The surface this nanobody covers on the cyanophage baseplate Pam3 plug gp18 domain-containing protein combines a largely nonpolar loop, strands bearing aromatic side chains, and a second loop carrying acidic residues.

Target sequence: MIMQQIPVTQSPHQEQTFEFNGTKIRLTLRFNSVGRFWAMDVFELVNQKQICTGQALACGVPLLVRSTQPYFFFLEDESGAELDPMEISDLGTRCFLYIGEKSS

Starting nanobody: QWQLVESGGGLVQAGGSLRLSCTASGFTVSRIDMGWYRQTAGNEREWVAFIRSSGSISYADSVKGRFTISRDNAKNTVYLQMNSLKPEDTAVYYCAAFDRKQKVLSWGQGTPVTVSS

The two are predicted to dock like this:
Amino acid sequence: MIMQQIPVTQSPHQEQTFEFNGTKIRLTLRFNSVGRFWAMDVFELVNQKQICTGQALACGVPLLVRSTQPYFFFLEDESGAELDPMEISDLGTRCFLYIGEKSS
Amino acid sequence: QWQLVESGGGLVQAGGSLRLSCTASGFTVSRIDMGWYRQTAGNEREWVAFIRSSGSISYADSVKGRFTISRDNAKNTVYLQMNSLKPEDTAVYYCAAFDRKQKVLSWGQGTPVTVSS
């Protein structure tokens, strides 16, 4: 069982649709220039259900988004310093986003 | 195989303190990213504090300055010292182990904490 990397860019507003383990997900990423953080919204297309809104991305901690969902997100800081992405340019260069399946 | 056992939860008045413990078996806490999550009634489980195998530590903004995570490698145990407790800290607290290499997240049973006003 392998985590799937979600390809992301440095665009301050980006949205993509992908499938993970049979679930169709719309992921929206936005950079908040005032607060200097990246945030994500997660929406399940088949269920028409908003899973989270404005979830701030932190590096090096599993982000559960919702406790009942069978997946989680993880933002890895490739430098090893575990610095949250505070600049637009941090996403997709230093910080890489993954989705993984929760263990039973 | 991997087991996590939380203890130290209970009832405490606002402004008080509690120390939670998480004793691990089946793996060495110094080699694994360890942390605490909490879940309030009707809400989602949220991360609170993490101590990584490297020693680096992260806290959620809502607990910074009030909570301290630490580990005792000799006892294979991770602690969460919770000070200046508020009623909004009322939750079931879960110890978690994250194997970063295998990308596997494991949980304990949870220990309930109630903070009365």

Residues are numbered sequentially along each chain, not by an antibody scheme. All structures and effects on binding here are computed rather than measured. Each trial alters the running best, initially the starting nanobody, and is compared with it.

What does R52N/S56M/K103G do to the binder? Predicted affinity falls sharply. In CDR2, R52 hydrogen-bonds to the target's backbone at C59 and G60, and S56 grazes target E82. In CDR3, K103 touches target M3 and forms a salt bridge with E76. Glycine cannot replace those side-chain contacts, but the variant has no reliable modelled placement, so the cause stays open.

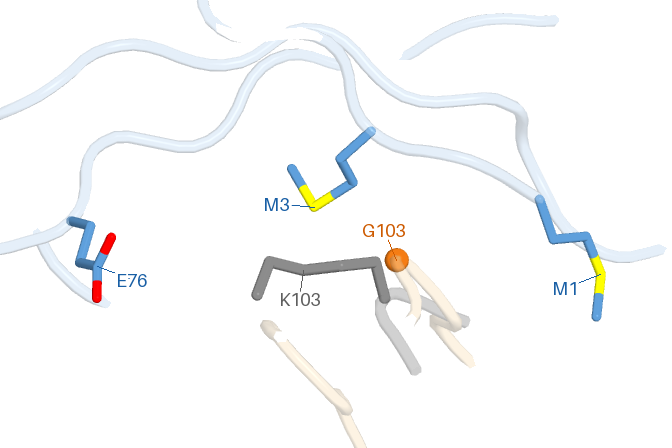
K103G is shown near target M1, M3 and E76, with the old side chain gray, the new residue orange and the target's residues blue. These views use one predicted model apiece and draw its polar contacts as dashes; the text counts only contacts that most of the models share.

How does S54T/K103R fare? Computed binding drops steeply, leaving no trustworthy pose. Binder S54 has no steady target contact, and arginine keeps lysine's charge, so the old contacts do not explain the loss.

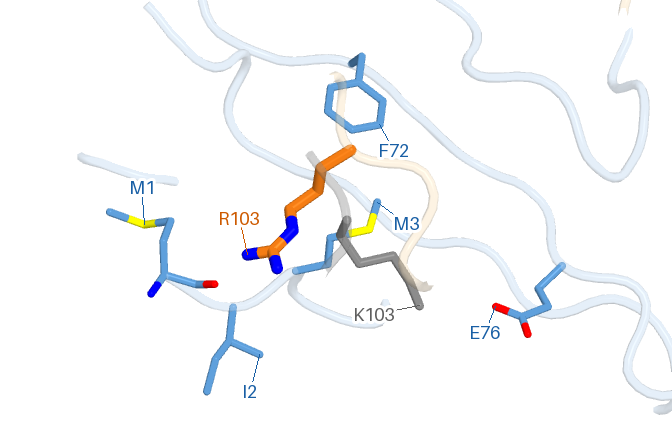
K103R is overlaid on the earlier pose, near target M3, F72 and E76.

What about F50V/R100Y/L105I? It is expected to hurt badly, and the binder's placement becomes uncertain. Binder F50 and L105 both rest against target P62, while R100 lies against target F74 and pairs with E82. Losing a ring, losing a charge or moving a side-chain branch could each contribute.

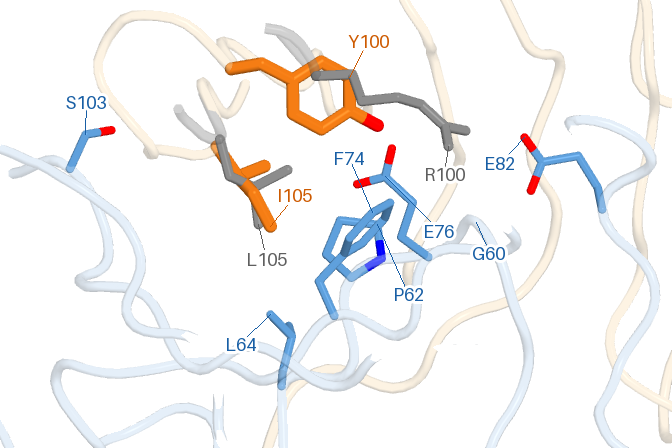
R100Y/L105I is laid onto the earlier pose, near target P62, F74 and E82.

What happens with S54G/K103R? Predicted affinity plunges, with no dependable pose. Position 54 takes a different residue this time with the same result, which casts suspicion on the shared arginine.

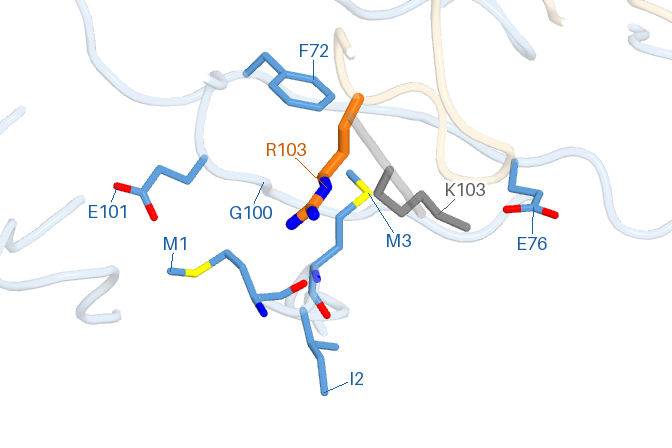
K103R is superimposed on the earlier pose, beside target M3, F72, E76 and E101.

Where does Q102E/K103R lead? Computed binding goes far down, and the pose is unresolved. Like S54, binder Q102 has no steady partner on the target. Although K103R is never tried alone, the repetition suggests that arginine's broad charged tip suits this spot poorly.

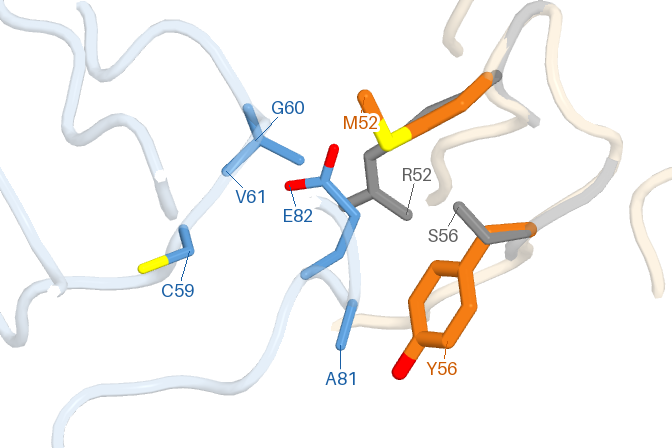
Q102E/K103R is overlaid on the earlier pose, near target M3, F72 and F74.

What follows from R52M/S56Y/R100Y? Predicted affinity falls a long way, without a credible pose. Methionine cannot make R52's hydrogen bonds to the target backbone, and tyrosine cannot keep R100's salt bridge to target E82. Either loss may matter, as may the added bulk at binder position 56.

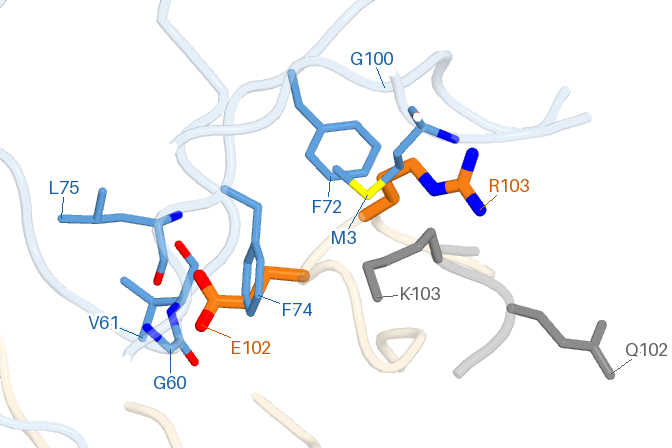
R52M/S56Y is laid onto the earlier pose, near target C59, G60 and E82.

How does the binder respond to S58K/K103F? Computed binding goes up. Where S58 only brushes target V61, K58 hydrogen-bonds to the backbone of target C59 and forms a salt bridge with D84. F103 gives up the bridge to target E76, keeps M3, and settles against the target's F72, F74, Y98 and G100. Elsewhere, binder E44 loses its contacts with target R66.

A ring among aromatic residues and a positive charge beside an acid both make chemical sense, though their contributions cannot be separated. Both changes are carried into the new running best.

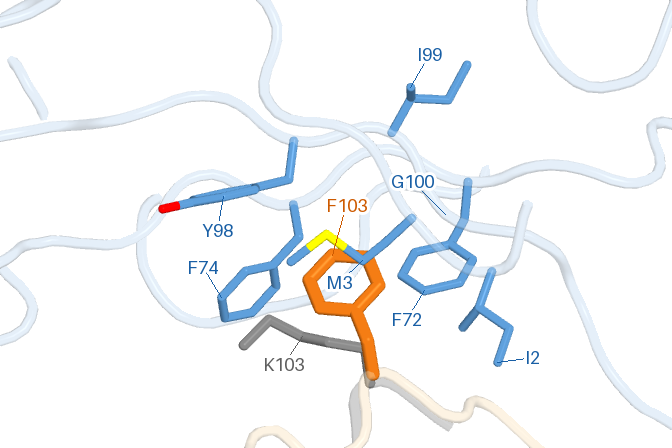
K103F is shown with target M3, F72, F74, Y98 and G100.

What does K58N/F98Y/L105P do on this background? It is expected to hurt greatly, and no reliable pose emerges. Asparagine lacks the charge that pairs with target D84, and tyrosine adds a hydroxyl where binder F98 meets target P62, F72 and F74. Proline may also disturb the backbone hydrogen bond from binder L105 to target S103.

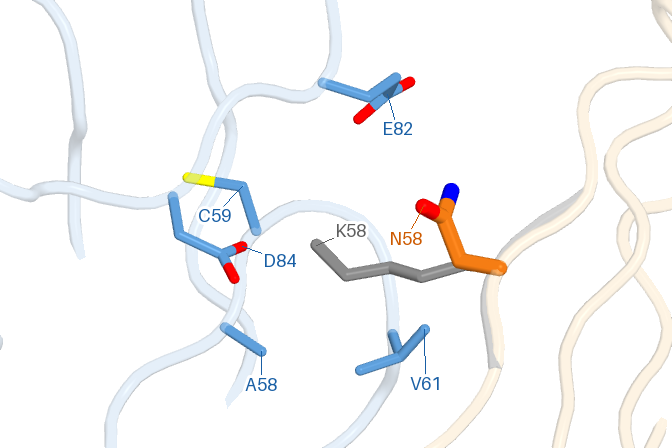
K58N is overlaid on the earlier pose, near target C59, E82 and D84.

And R100G/L105R? Predicted affinity falls steeply, with the placement left in doubt. Glycine removes the side chain lying against target F74, while arginine puts a charge where leucine touches target P62, L64 and F72. Both plausibly cost nonpolar contact.

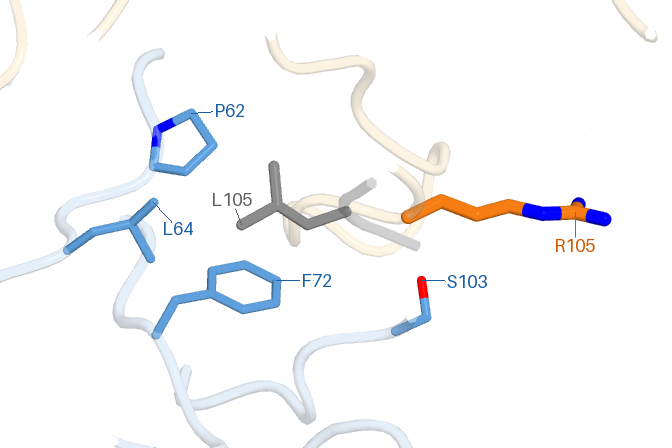
L105R is superimposed on the earlier pose, beside target P62, L64, F72 and S103.

What comes of R52Y/F98M/F103Y? Computed binding goes down heavily, and the complex cannot be modelled with confidence. The binder loses R52's charge beside target E82, and both its phenylalanines facing target F72 and F74 are altered. That patch may prefer plain rings, but no single change can be blamed.

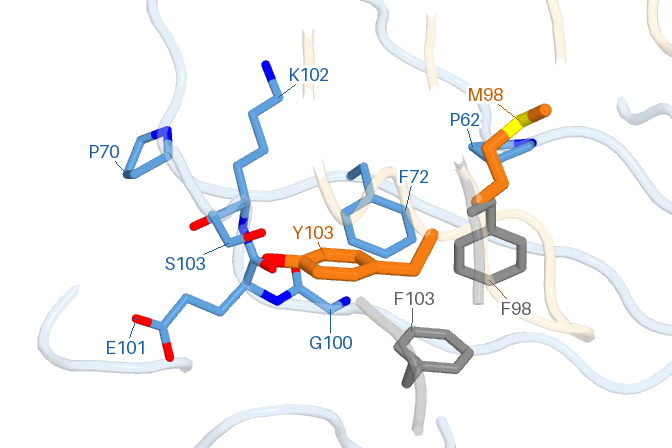
F98M/F103Y is laid onto the earlier pose, near target P62, F72 and G100.

How about R52F/S56I/Q102N? Predicted affinity rises sharply. F52 stays against target G60 and E82, although arginine's hydrogen bond and salt bridge are gone. I56 reaches target A81 and E82, where serine has no steady contact. N102, like the glutamine it replaces, only skims target I2, and binder W107 gains contact with target V65.

Nonpolar coverage of these loops may be worth more than the lost polar bonds, though no change is isolated. All three join the running best.

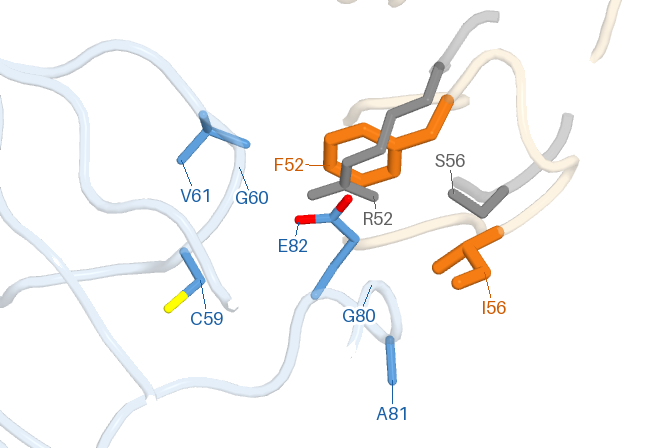
R52F/S56I is shown with target G60, A81 and E82.

What is the effect of F52L/I56L/R100K? It is expected to hurt. Both leucines touch target E82, but L52 loses target G60 and L56 loses target A81, while K100 preserves arginine's contacts. Binder Y37, L105 and W107 also leave target V65, although the framework gains other contacts nearby. A less complete fit in CDR2 is one reasonable reading.

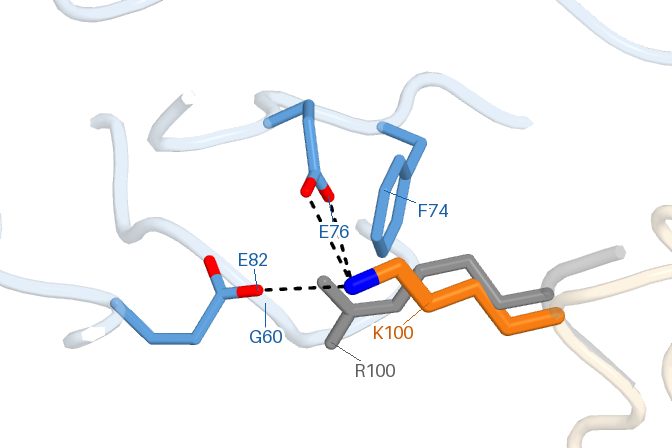
R100K is shown beside target G60, F74, E76 and E82.

Which way does K58M/F103I move things? Computed binding goes far down. M58 touches target V61 but gives up the salt bridge to D84 and the hydrogen bonds to the target backbone at C59 and E82. I103 keeps most of the ring's partners, losing target G100. The polar losses look important, though isoleucine may share the blame.

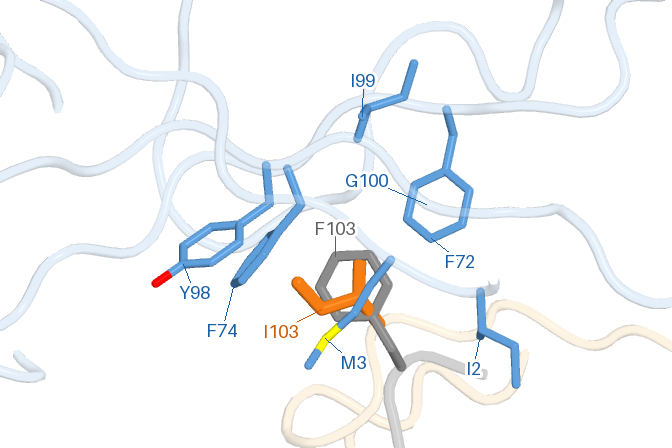
F103I is shown among target M3, F72, F74, Y98 and G100.

What if the changes are F52N/L105R? Predicted affinity falls sharply, and the binder adopts a different pose. N52 hydrogen-bonds to target E19 instead of covering G60 and E82, and R105 finds no steady partner in place of target P62, V65 and S103. A new hydrogen bond says little when the whole interface has shifted.

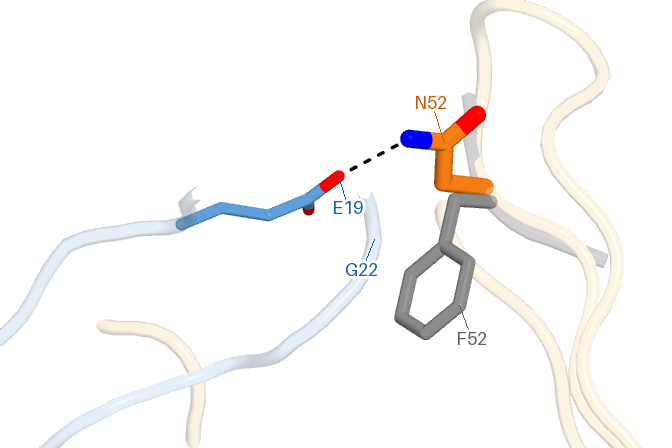
F52N is shown near target E19 and G22, with the old binder laid onto the new pose.

How does F103I/L105Y turn out? Computed binding goes down. I103 keeps target M3 and F72 and adds M1, but loses the target's F74, Y98 and G100. Y105 retains the backbone hydrogen bond to target S103 while trading P62 and V65 for F72. The drop is smaller than with K58M/F103I, which hints that binder K58 matters in its own right.

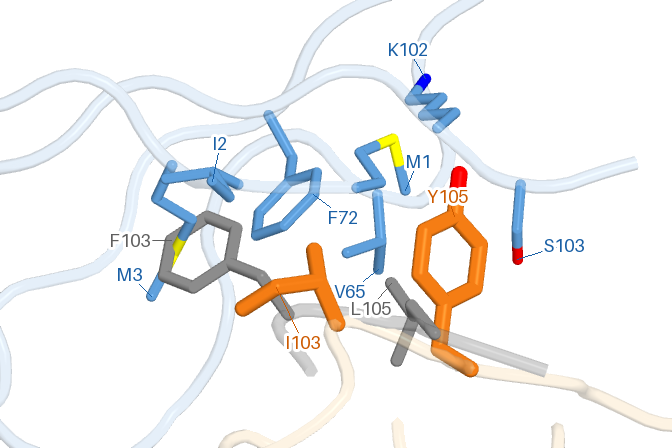
F103I/L105Y is shown with target M1, M3, V65, F72 and S103.

What does F50Y/F98M/R100K bring? A large fall in predicted affinity, with no dependable pose. Lysine at binder position 100 holds arginine's contacts in an earlier trial, so suspicion leans toward the hydroxyl added near target V61 and P62, or the ring removed at binder position 98.

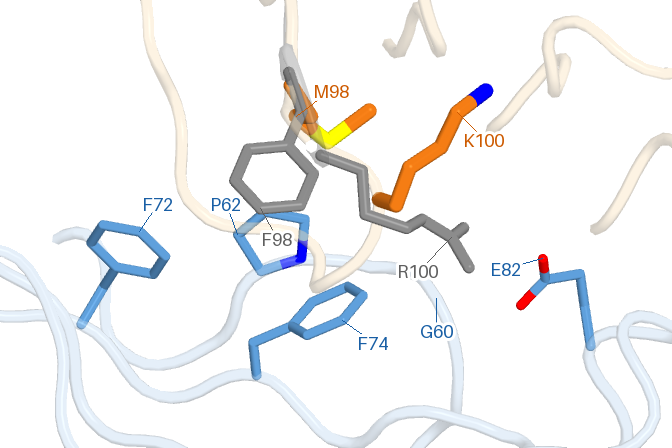
F98M/R100K is overlaid on the earlier pose, near target P62, F72, F74 and E82.

What should we expect of K58L/F98V/F103R? It is expected to hurt severely, and the binder cannot be reliably placed. Leucine cannot pair with target D84, valine offers less surface to target P62, F72 and F74, and arginine brings charge to the aromatic patch. Any of these could be responsible.

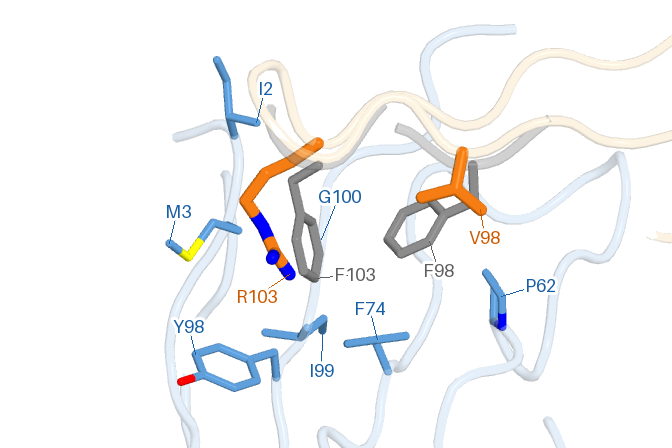
F98V/F103R is laid onto the earlier pose, near target M3, P62, F74 and Y98.

And how does F98M/R100V/L105H do? Computed binding drops steeply, leaving the pose uncertain. The three original residues together cover target P62, V65, F72 and F74, and valine cannot form R100's salt bridge to target E82. Every variant replacing binder F98 is predicted to fare much worse, though always alongside other changes.

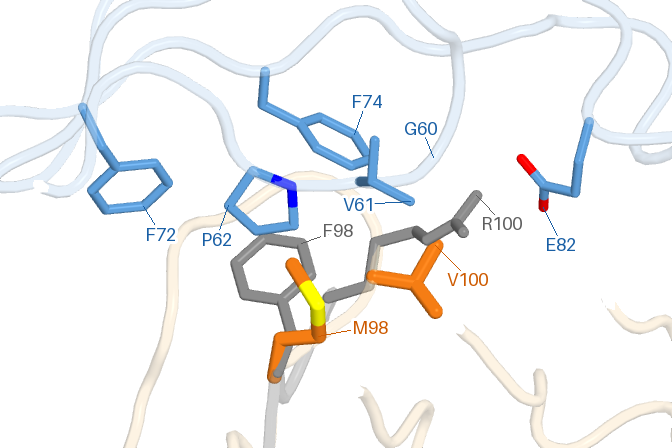
F98M/R100V is superimposed on the earlier pose, beside target P62, F72, F74 and E82.

The best design overall carries R52F/S56I/S58K/Q102N/K103F, and its predicted affinity is far above that of the start.

Final sequence: QWQLVESGGGLVQAGGSLRLSCTASGFTVSRIDMGWYRQTAGNEREWVAFIFSSGIIKYADSVKGRFTISRDNAKNTVYLQMNSLKPEDTAVYYCAAFDRKNFVLSWGQGTPVTVSS

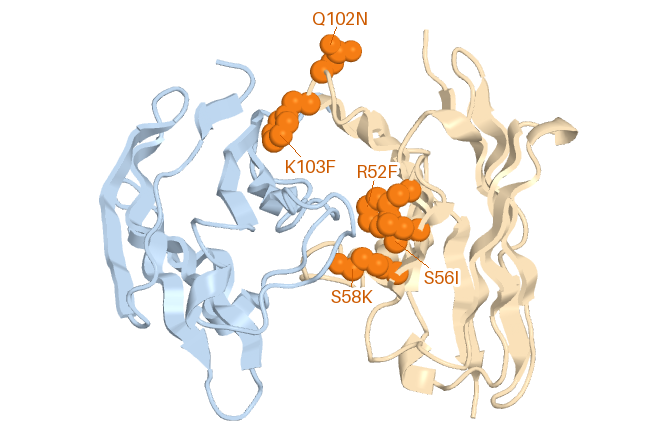
The whole final complex is shown with the target pale blue, the binder pale orange and the side chains that differ from the start as orange spheres.

What, then, does this target want from a binder? In CDR3, the predictions favor phenylalanines at 98 and 103 against target F72 and F74, leucine at 105 against target P62 and V65, and a long positive side chain at 100 reaching target E82. In CDR2, they favor F50 over target V61 and P62, F52 and I56 across target G60, A81 and E82, and lysine at 58 to meet target D84 and the nearby backbone. The binder's framework residues Y37, E44, R45, W47 and W107 line the target stretch from A58 to R66 and are never varied.

Since changes always come in groups, these preferences are inferences. The predictions argue against arginine at binder positions 103 or 105, against removing the charge at 58, and against trading the plain rings at 50, 52, 98 and 103 for smaller or more polar side chains.